Side-chain changes at the interface of a minibinder with RdgC

The target is RdgC, a bacterial recombination-associated protein. The site is a largely helical surface, with exposed hydrophobic side chains among charged ones, bordered by a strand and loop.

Target sequence: MDLSLVERENVLLGQDFLTWLWFKTDSETVLFSLADKRTFSLQMEQRVSVQGGEGEGLETATVSSPRGELTEAKTGLRTGKKVNKAQLLFTMDQDQWLVQVNAADFGLSGLKTPKISTKDDEGEDTDGKFLEKLFLLERCLEMFDIVFAQFLGLRMSKDWAAETARVKRWIND

Starting minibinder, 83 residues: DVKEEIEEEIEILEEKLERVAEELPNAKGKKAYILFFEFMKILRRIELLKAFLESGVNSEEFDVKFPEAKKALRKIMKRINSR

This is the structural model for those sequences.
Amino acid sequence: MDLSLVERENVLLGQDFLTWLWFKTDSETVLFSLADKRTFSLQMEQRVSVQGGEGEGLETATVSSPRGELTEAKTGLRTGKKVNKAQLLFTMDQDQWLVQVNAADFGLSGLKTPKISTKDDEGEDTDGKFLEKLFLLERCLEMFDIVFAQFLGLRMSKDWAAETARVKRWIND
Amino acid sequence: DVKEEIEEEIEILEEKLERVAEELPNAKGKKAYILFFEFMKILRRIELLKAFLESGVNSEEFDVKFPEAKKALRKIMKRINSR
């Protein structure tokens, strides 16, 4: 298999994922479940970057992603651009994670976790702080992977054509 | 102690990553997407653990920059082929 072919499919897959995710989260809060049946919600926040074209014809537009008033962002989608970068807010109970996702490589950046609860005045409990922070970081990856796996399952199913039609209607509204 | 356990986990994950990378060139269709998803999951976790070891718990904003998938896969295949 040609590795360049895998990379090209990756960029398209990531753009399809973020565009689909914007569609899903624009109209209502979407809930997902962890393996232990705890739920989390996902919102697309603050900044969405849309991209179209290739090579020398590459065009990129960055817009804010407030709910309900995204006419300029949707204009990019209507011309065939897809979401290339997005900021995601994961919420579980009182805890929030913030992370930016890049479609090109599914790269995560600017990851913010909830604050750790381990006491500062007990210096010998350094392992507890370390393990708590690691747990919070791994939780973010787990939530992201659950959301992406759900998308991938849909993307590889016969239901994708119907979902694409719904996304297209949303883009043109 | 905890650091050493994390370093051992990284080694285990790197071995798993190599096995997935060896299978990817022969995969087609849905299988290729599934294997690529698994490759990215493992790679992302390895990079998170490495970045965490370097930055420690006191980092208020933790930033992990994952390598490009194509570049990472080529690097691993090059290593495998040089054995």
């Amino acid at each position: 298999m040609d590795l360049s072919l895998v990379e090209r499919e990756n960029v398209l897959l990531g753009q399809d994922f973020l565009t689909w995710l914007w569609f899903k989260t624009d109209s209502e809060t979407v809930l997902f479940s962890l393996a232990d049946k705890r739920t989390f919600s996902l919102q697309m926040e603050q900044r969405v970057s849309v991209q179209g074209g290739e090579g020398e014809g590459l065009e990129t537009a960055t817009v804010s992603s407030p709910r309900g008033e995204l006419t300029e962002a949707k204009t990019g989608l209507r011309t065939g651009k897809k979401v290339n970068k997005a900021q995601l807010l994961f919420t579980m109970d009182q805890d929030q994670w913030l992370v930016q996702v890049n479609a090109a490589d599914f790269g995560l950046s600017g990851l913010k976790t909830p604050k750790i609860s381990t006491k500062d005045d007990e210096g010998e409990d350094t392992d507890g702080k370390f393990l708590e922070k690691l747990f919070l970081l791994e939780r973010c990856l787990e939530m992201f992977d659950i959301v992406f796996a759900q998308f991938l399952g849909l993307r590889m199913s016969k239901d994708w054509a119907a979902e694409t039609a719904r996304v297209k209607r949303w883009i043109n509204d | 102690d905890v650091k050493e356990e994390i370093e051992e986990e990284i080694e285990i994950l790197e071995e798993k990553l190599e096995r997935v990378a060896e299978e990817l060139p022969n995969a087609k269709g849905k299988k290729a997407y599934i294997l690529f998803f698994e490759f990215m999951k493992i790679l992302r976790r390895i990079e998170l653990l490495k970045a965490f070891l370097e930055s420690g718990v006191n980092s208020e904003e933790f930033d992990v920059k994952f390598p490009e998938a194509k570049k990472a896969l080529r690097k691993i295949m090059k290593r495998i082929n040089s054995r």

All structures and binding outcomes described here are computed rather than measured. Each trial alters the best design so far, called the template, and is compared with it.

1. Predicted affinity following F52Y/E61S turns out higher, and both changes enter the template. On binder helix 2, Y52 keeps the ring contacts with target F130, K133, L134 and L137 and adds a hydrogen bond to the F130 backbone. In the binder loop, S61 touches target G110 as well as K112, while its neighbours F62 and V64 gain backbone hydrogen bonds to target G110 and L108. This trial alone cannot apportion the credit.

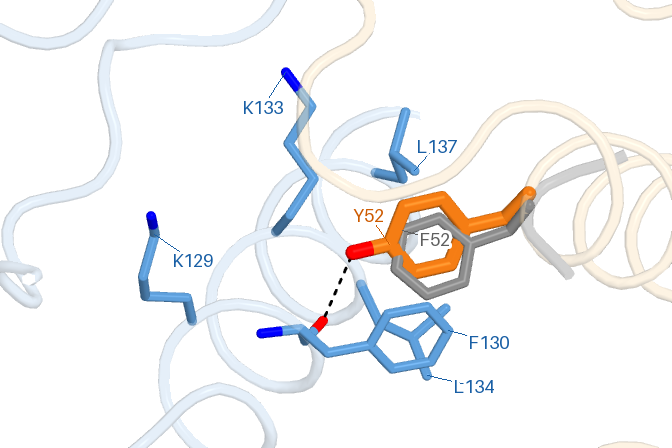
F52Y, with the old side chain in gray, the new one in orange, and target K129, F130, K133, L134 and L137 in blue. These views use one predicted model apiece and draw its polar contacts as dashes; some don't hold up in repeat predictions, and the text doesn't count them.

2. The P25V variant is predicted to leave the binder less able to bind. P25, in helix 1, has no steady target contact, and valine only grazes target M1 and L3. Binder F62 loses its hydrogen bond to target G110 and its contact with K133, so the cost may be indirect.

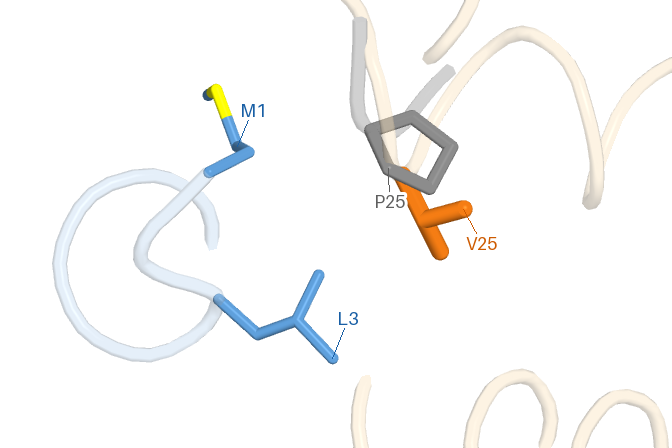
P25V with target M1 and L3.

3. R44V brings a large predicted loss of affinity. On helix 2, arginine lies against target F144 and forms a salt bridge with D145, whereas valine touches only L141. A short, uncharged side chain probably cannot replace this combination of reach and charge.

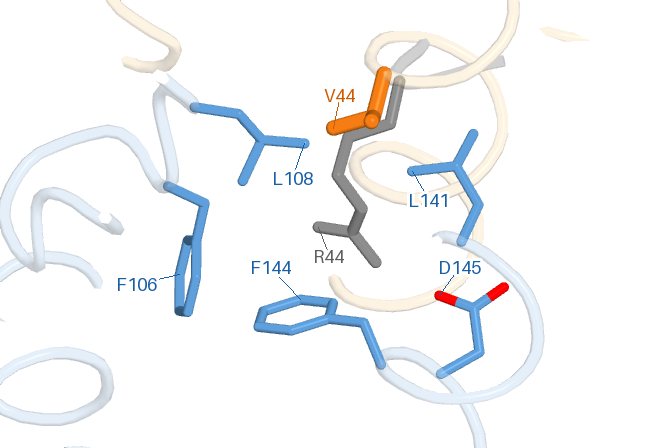
R44V with target F106, L108, L141, F144 and D145.

4. With S61T, modelled binding holds, and the template keeps serine. Threonine retains the contact with target G110 but not K112, suggesting that another small hydroxyl-bearing residue suits this loop position.

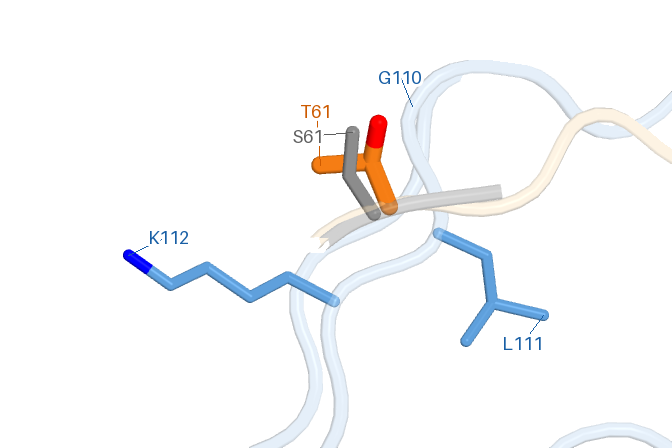
S61T with target G110, L111 and K112.

5. The Y52F variant is expected to bind less avidly than the template. Phenylalanine touches the same target residues but cannot hydrogen-bond to the F130 backbone. Because binder S61 remains, this reversion isolates the tyrosine hydroxyl and supports its contribution to the first trial's gain.

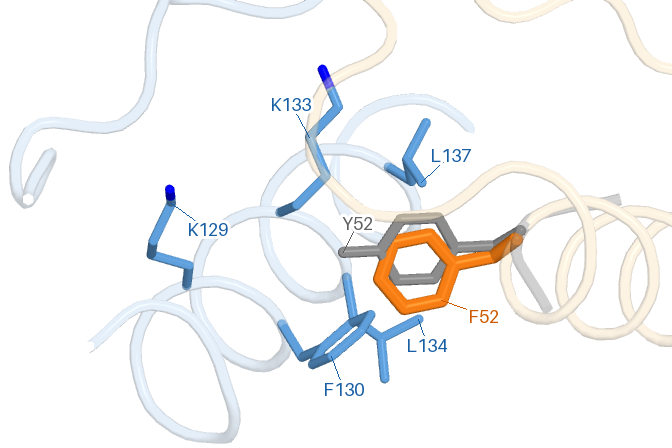
Y52F with target K129, F130, K133, L134 and L137.

6. For R44K, computed binding moves in neither direction, and arginine stays. Lysine preserves both the contact with target F144 and the salt bridge with D145. Set beside the valine result, this suggests that a long, positively charged side chain is what matters.

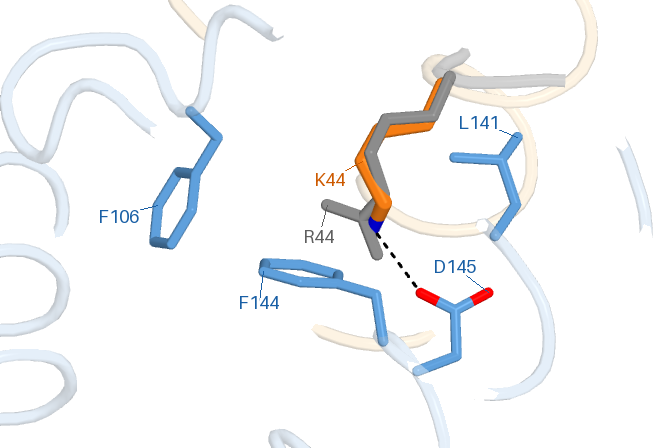
R44K with target F106, L141, F144 and D145.

7. Predicted affinity following Y52N turns out much lower. Asparagine still touches target F130 and L134 but gives up K133, L137 and the backbone hydrogen bond. Binder F62 also loses its bond to target G110. Polarity alone appears to be no substitute for the ring's bulk and reach.

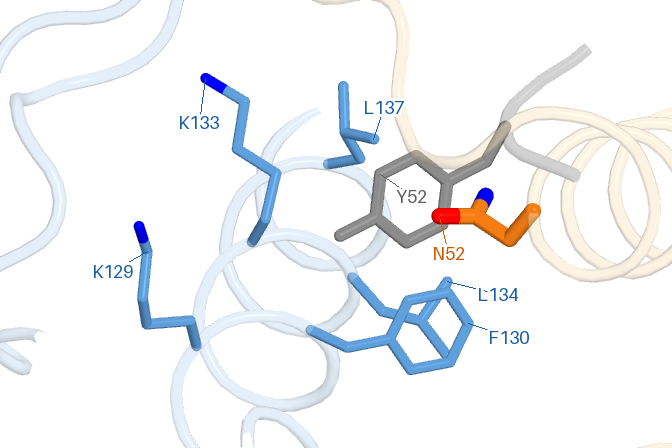
Y52N with target K129, F130, K133, L134 and L137.

8. The Y52E variant is predicted to leave the binder far less able to bind. Like asparagine, glutamate keeps only target F130 and L134, and it forms no salt bridge with nearby K133. Placing a carboxylate against hydrophobic side chains probably adds to the cost of losing the ring.

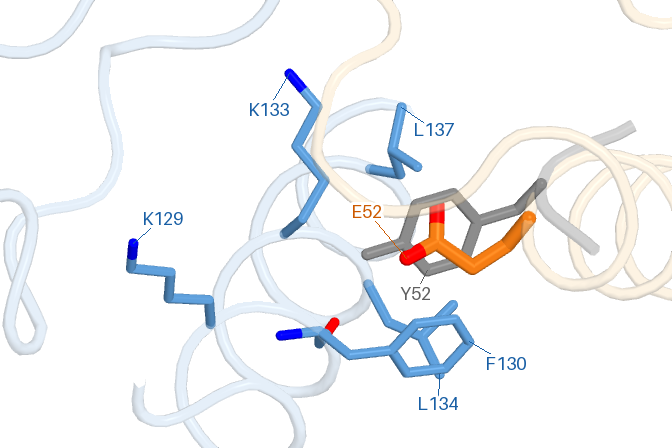
Y52E with target K129, F130, K133, L134 and L137.

9. L49Y brings a predicted affinity gain and is carried forward. Leucine at this helix 2 position only brushes target L134 and E138, whereas tyrosine rests against both and hydrogen-bonds to E138. Binder R45 meanwhile switches its salt bridge from target E138 to D145. The longer, polar-tipped side chain seems suited to this boundary between hydrophobic and acidic surface.

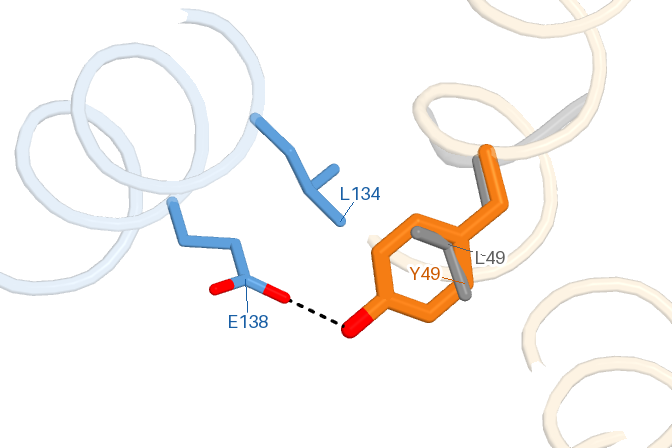
L49Y with target L134 and E138.

10. With S61L, modelled binding worsens. Serine lies against target G110 and K112, but leucine finds no lasting contact, and binder F66 loses touch with target D105. Given that threonine is tolerated, leucine may be too bulky or too nonpolar for this spot.

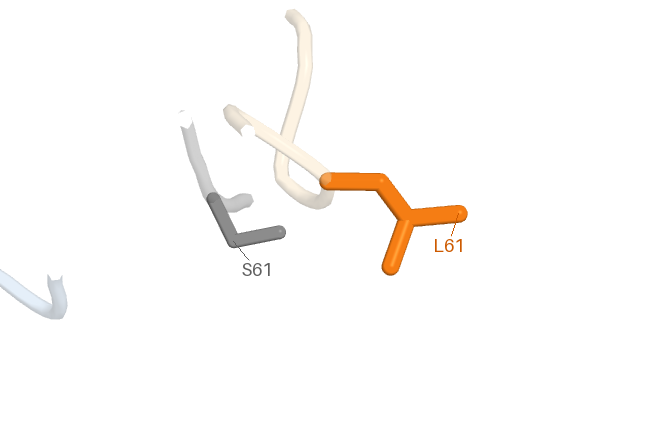
S61L, with the old binder laid onto the new pose and no target residue close enough to be drawn.

11. The K70Q variant is expected to bind more avidly and becomes the template. On helix 3, lysine scarcely reaches target E7, while glutamine hydrogen-bonds to D105. Binder Y33, F36 and M40 also gain contacts with target R155, L152 and F148, respectively. The benefit may come from both the amide's bond and closer seating of helix 2.

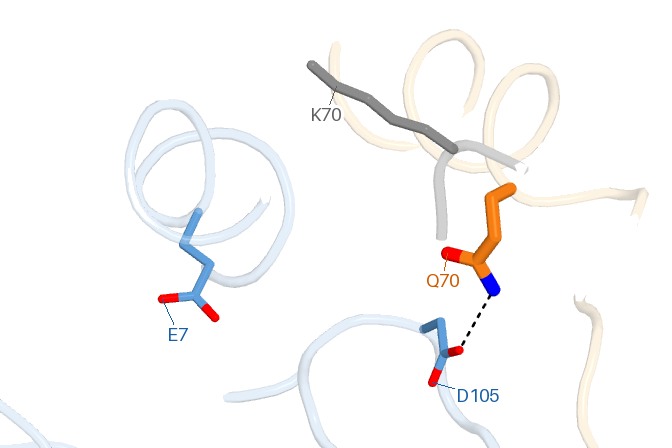
K70Q with target E7 and D105.

12. For V64A, computed binding moves sharply downward. This loop residue keeps its backbone hydrogen bond with target L108, but alanine loses valine's packing against that leucine. Binder Y33 also parts from target R155. The backbone pairing apparently needs hydrophobic support from the side chain.

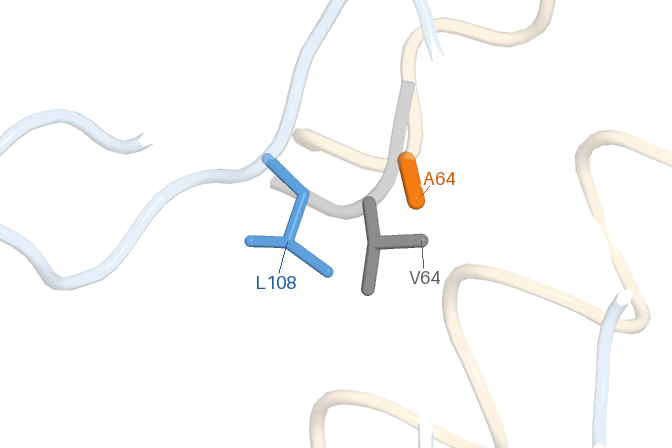
V64A with target L108.

13. Predicted affinity following F36M/Y52Q turns out lower, and the pose shifts. On helix 2, F36 contacts target L13, F106, F148 and L152, whereas methionine only skims L13. Q52 loses target L137 and the hydrogen bond to F130. The loss of either aromatic ring could be responsible, and the trial does not separate them.

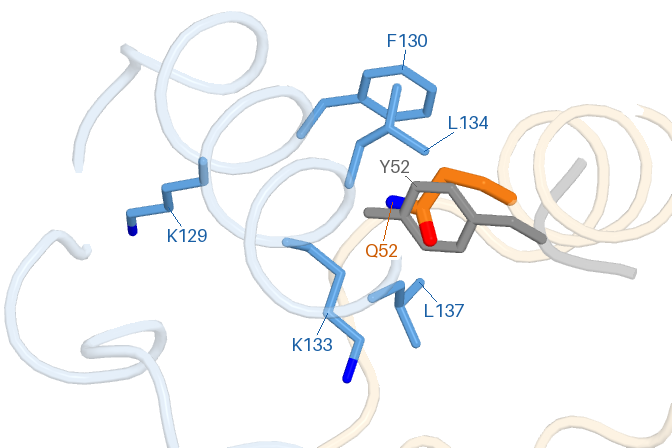
Y52Q with target K129, F130, K133, L134 and L137.

14. The F37W/S59H variant is predicted to leave the binder less able to bind. On helix 2, W37 keeps target F148 and L152 but loses D145 and A149, while loop residue 59 retains its backbone hydrogen bond to target K133. Binder Y33 again loses target R155. A poorer fit of the larger ring is plausible, although neither change is tested alone.

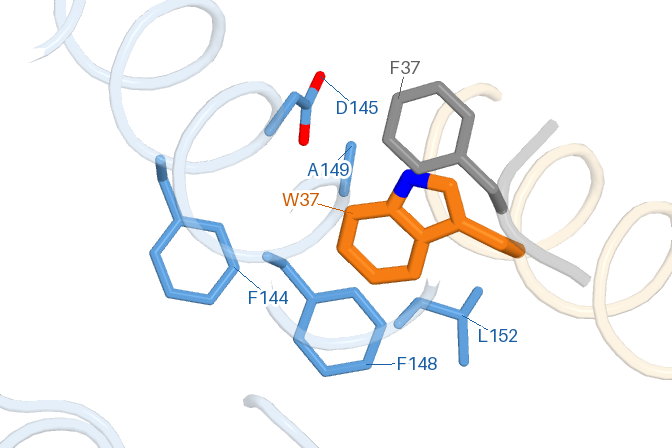
F37W with target F144, D145, F148, A149 and L152.

15. Y33D brings a large predicted loss of affinity. Tyrosine, on helix 2, lies against target L152, R155 and M156 and hydrogen-bonds to R155. Aspartate keeps L152 and forms a salt bridge with R155 but loses M156. The pose shifts, and binder F36 leaves target L13 and F148. The new charge pair seems unable to compensate for the lost aromatic packing.

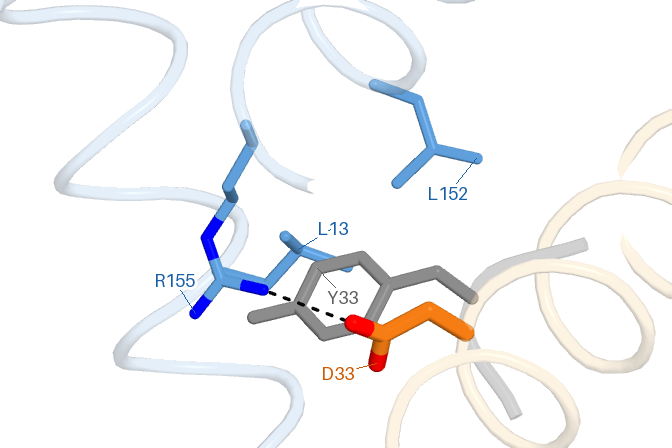
Y33D with target L13, L152 and R155, the old binder laid onto the new pose.

16. With F62Y, modelled binding holds, and the template keeps phenylalanine. Tyrosine loses the contact with target K133 but retains L137 and the backbone hydrogen bonds to G110 and L111. The added hydroxyl appears to offer little at this loop position.

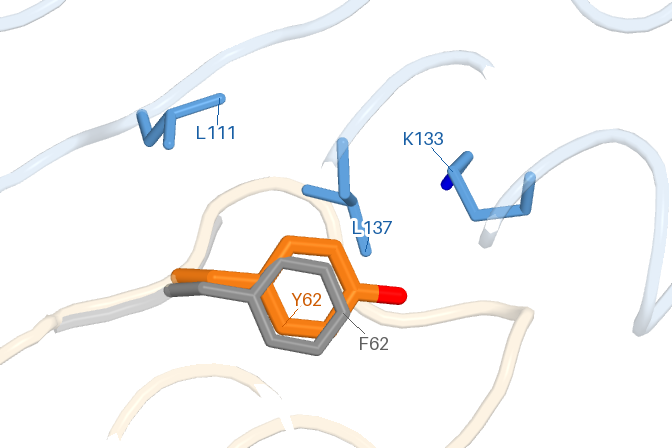
F62Y with target L111, K133 and L137.

The best design overall comes from trial 11 and carries L49Y/F52Y/E61S/K70Q. Its predicted binding is far better than that of the starting design, and its interface is modelled with confidence.

Final sequence: DVKEEIEEEIEILEEKLERVAEELPNAKGKKAYILFFEFMKILRRIELYKAYLESGVNSESFDVKFPEAQKALRKIMKRINSR

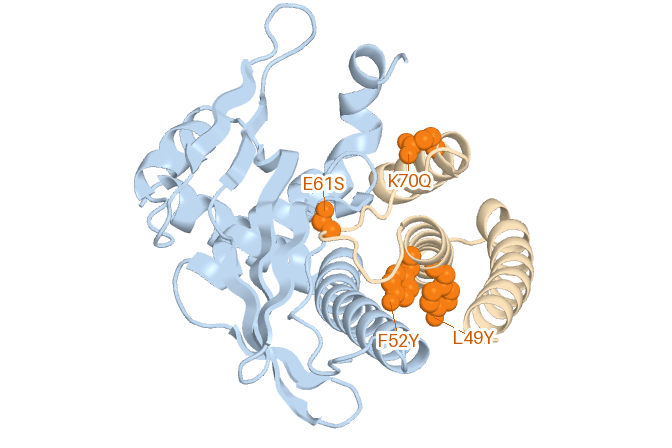
The whole final complex, with the target in pale blue, the binder in pale orange and the side chains that differ from the start as orange spheres.

The predictions favor a binder that lays aromatic side chains from helix 2 along the target's helices. Tyrosine suits binder positions 33, 49 and 52, where it combines packing with hydrogen bonds to target R155, E138 and the F130 backbone, respectively. Binder F36 and F37 cover target F148 and L152, although the evidence for keeping them comes from paired changes. Position 44 calls for arginine or lysine facing target D145.

Beyond that helix, the predictions favor a loop whose backbone pairs with target L108, G110 and L111, with serine or threonine at binder position 61, phenylalanine or tyrosine at 62 and valine at 64. Glutamine is preferred to lysine at binder position 70, beside target D105. Changes to avoid are valine at 25, leucine at 61 and, above all, smaller polar or acidic replacements for the rings at 33 and 52, a short uncharged residue at 44, and alanine at 64.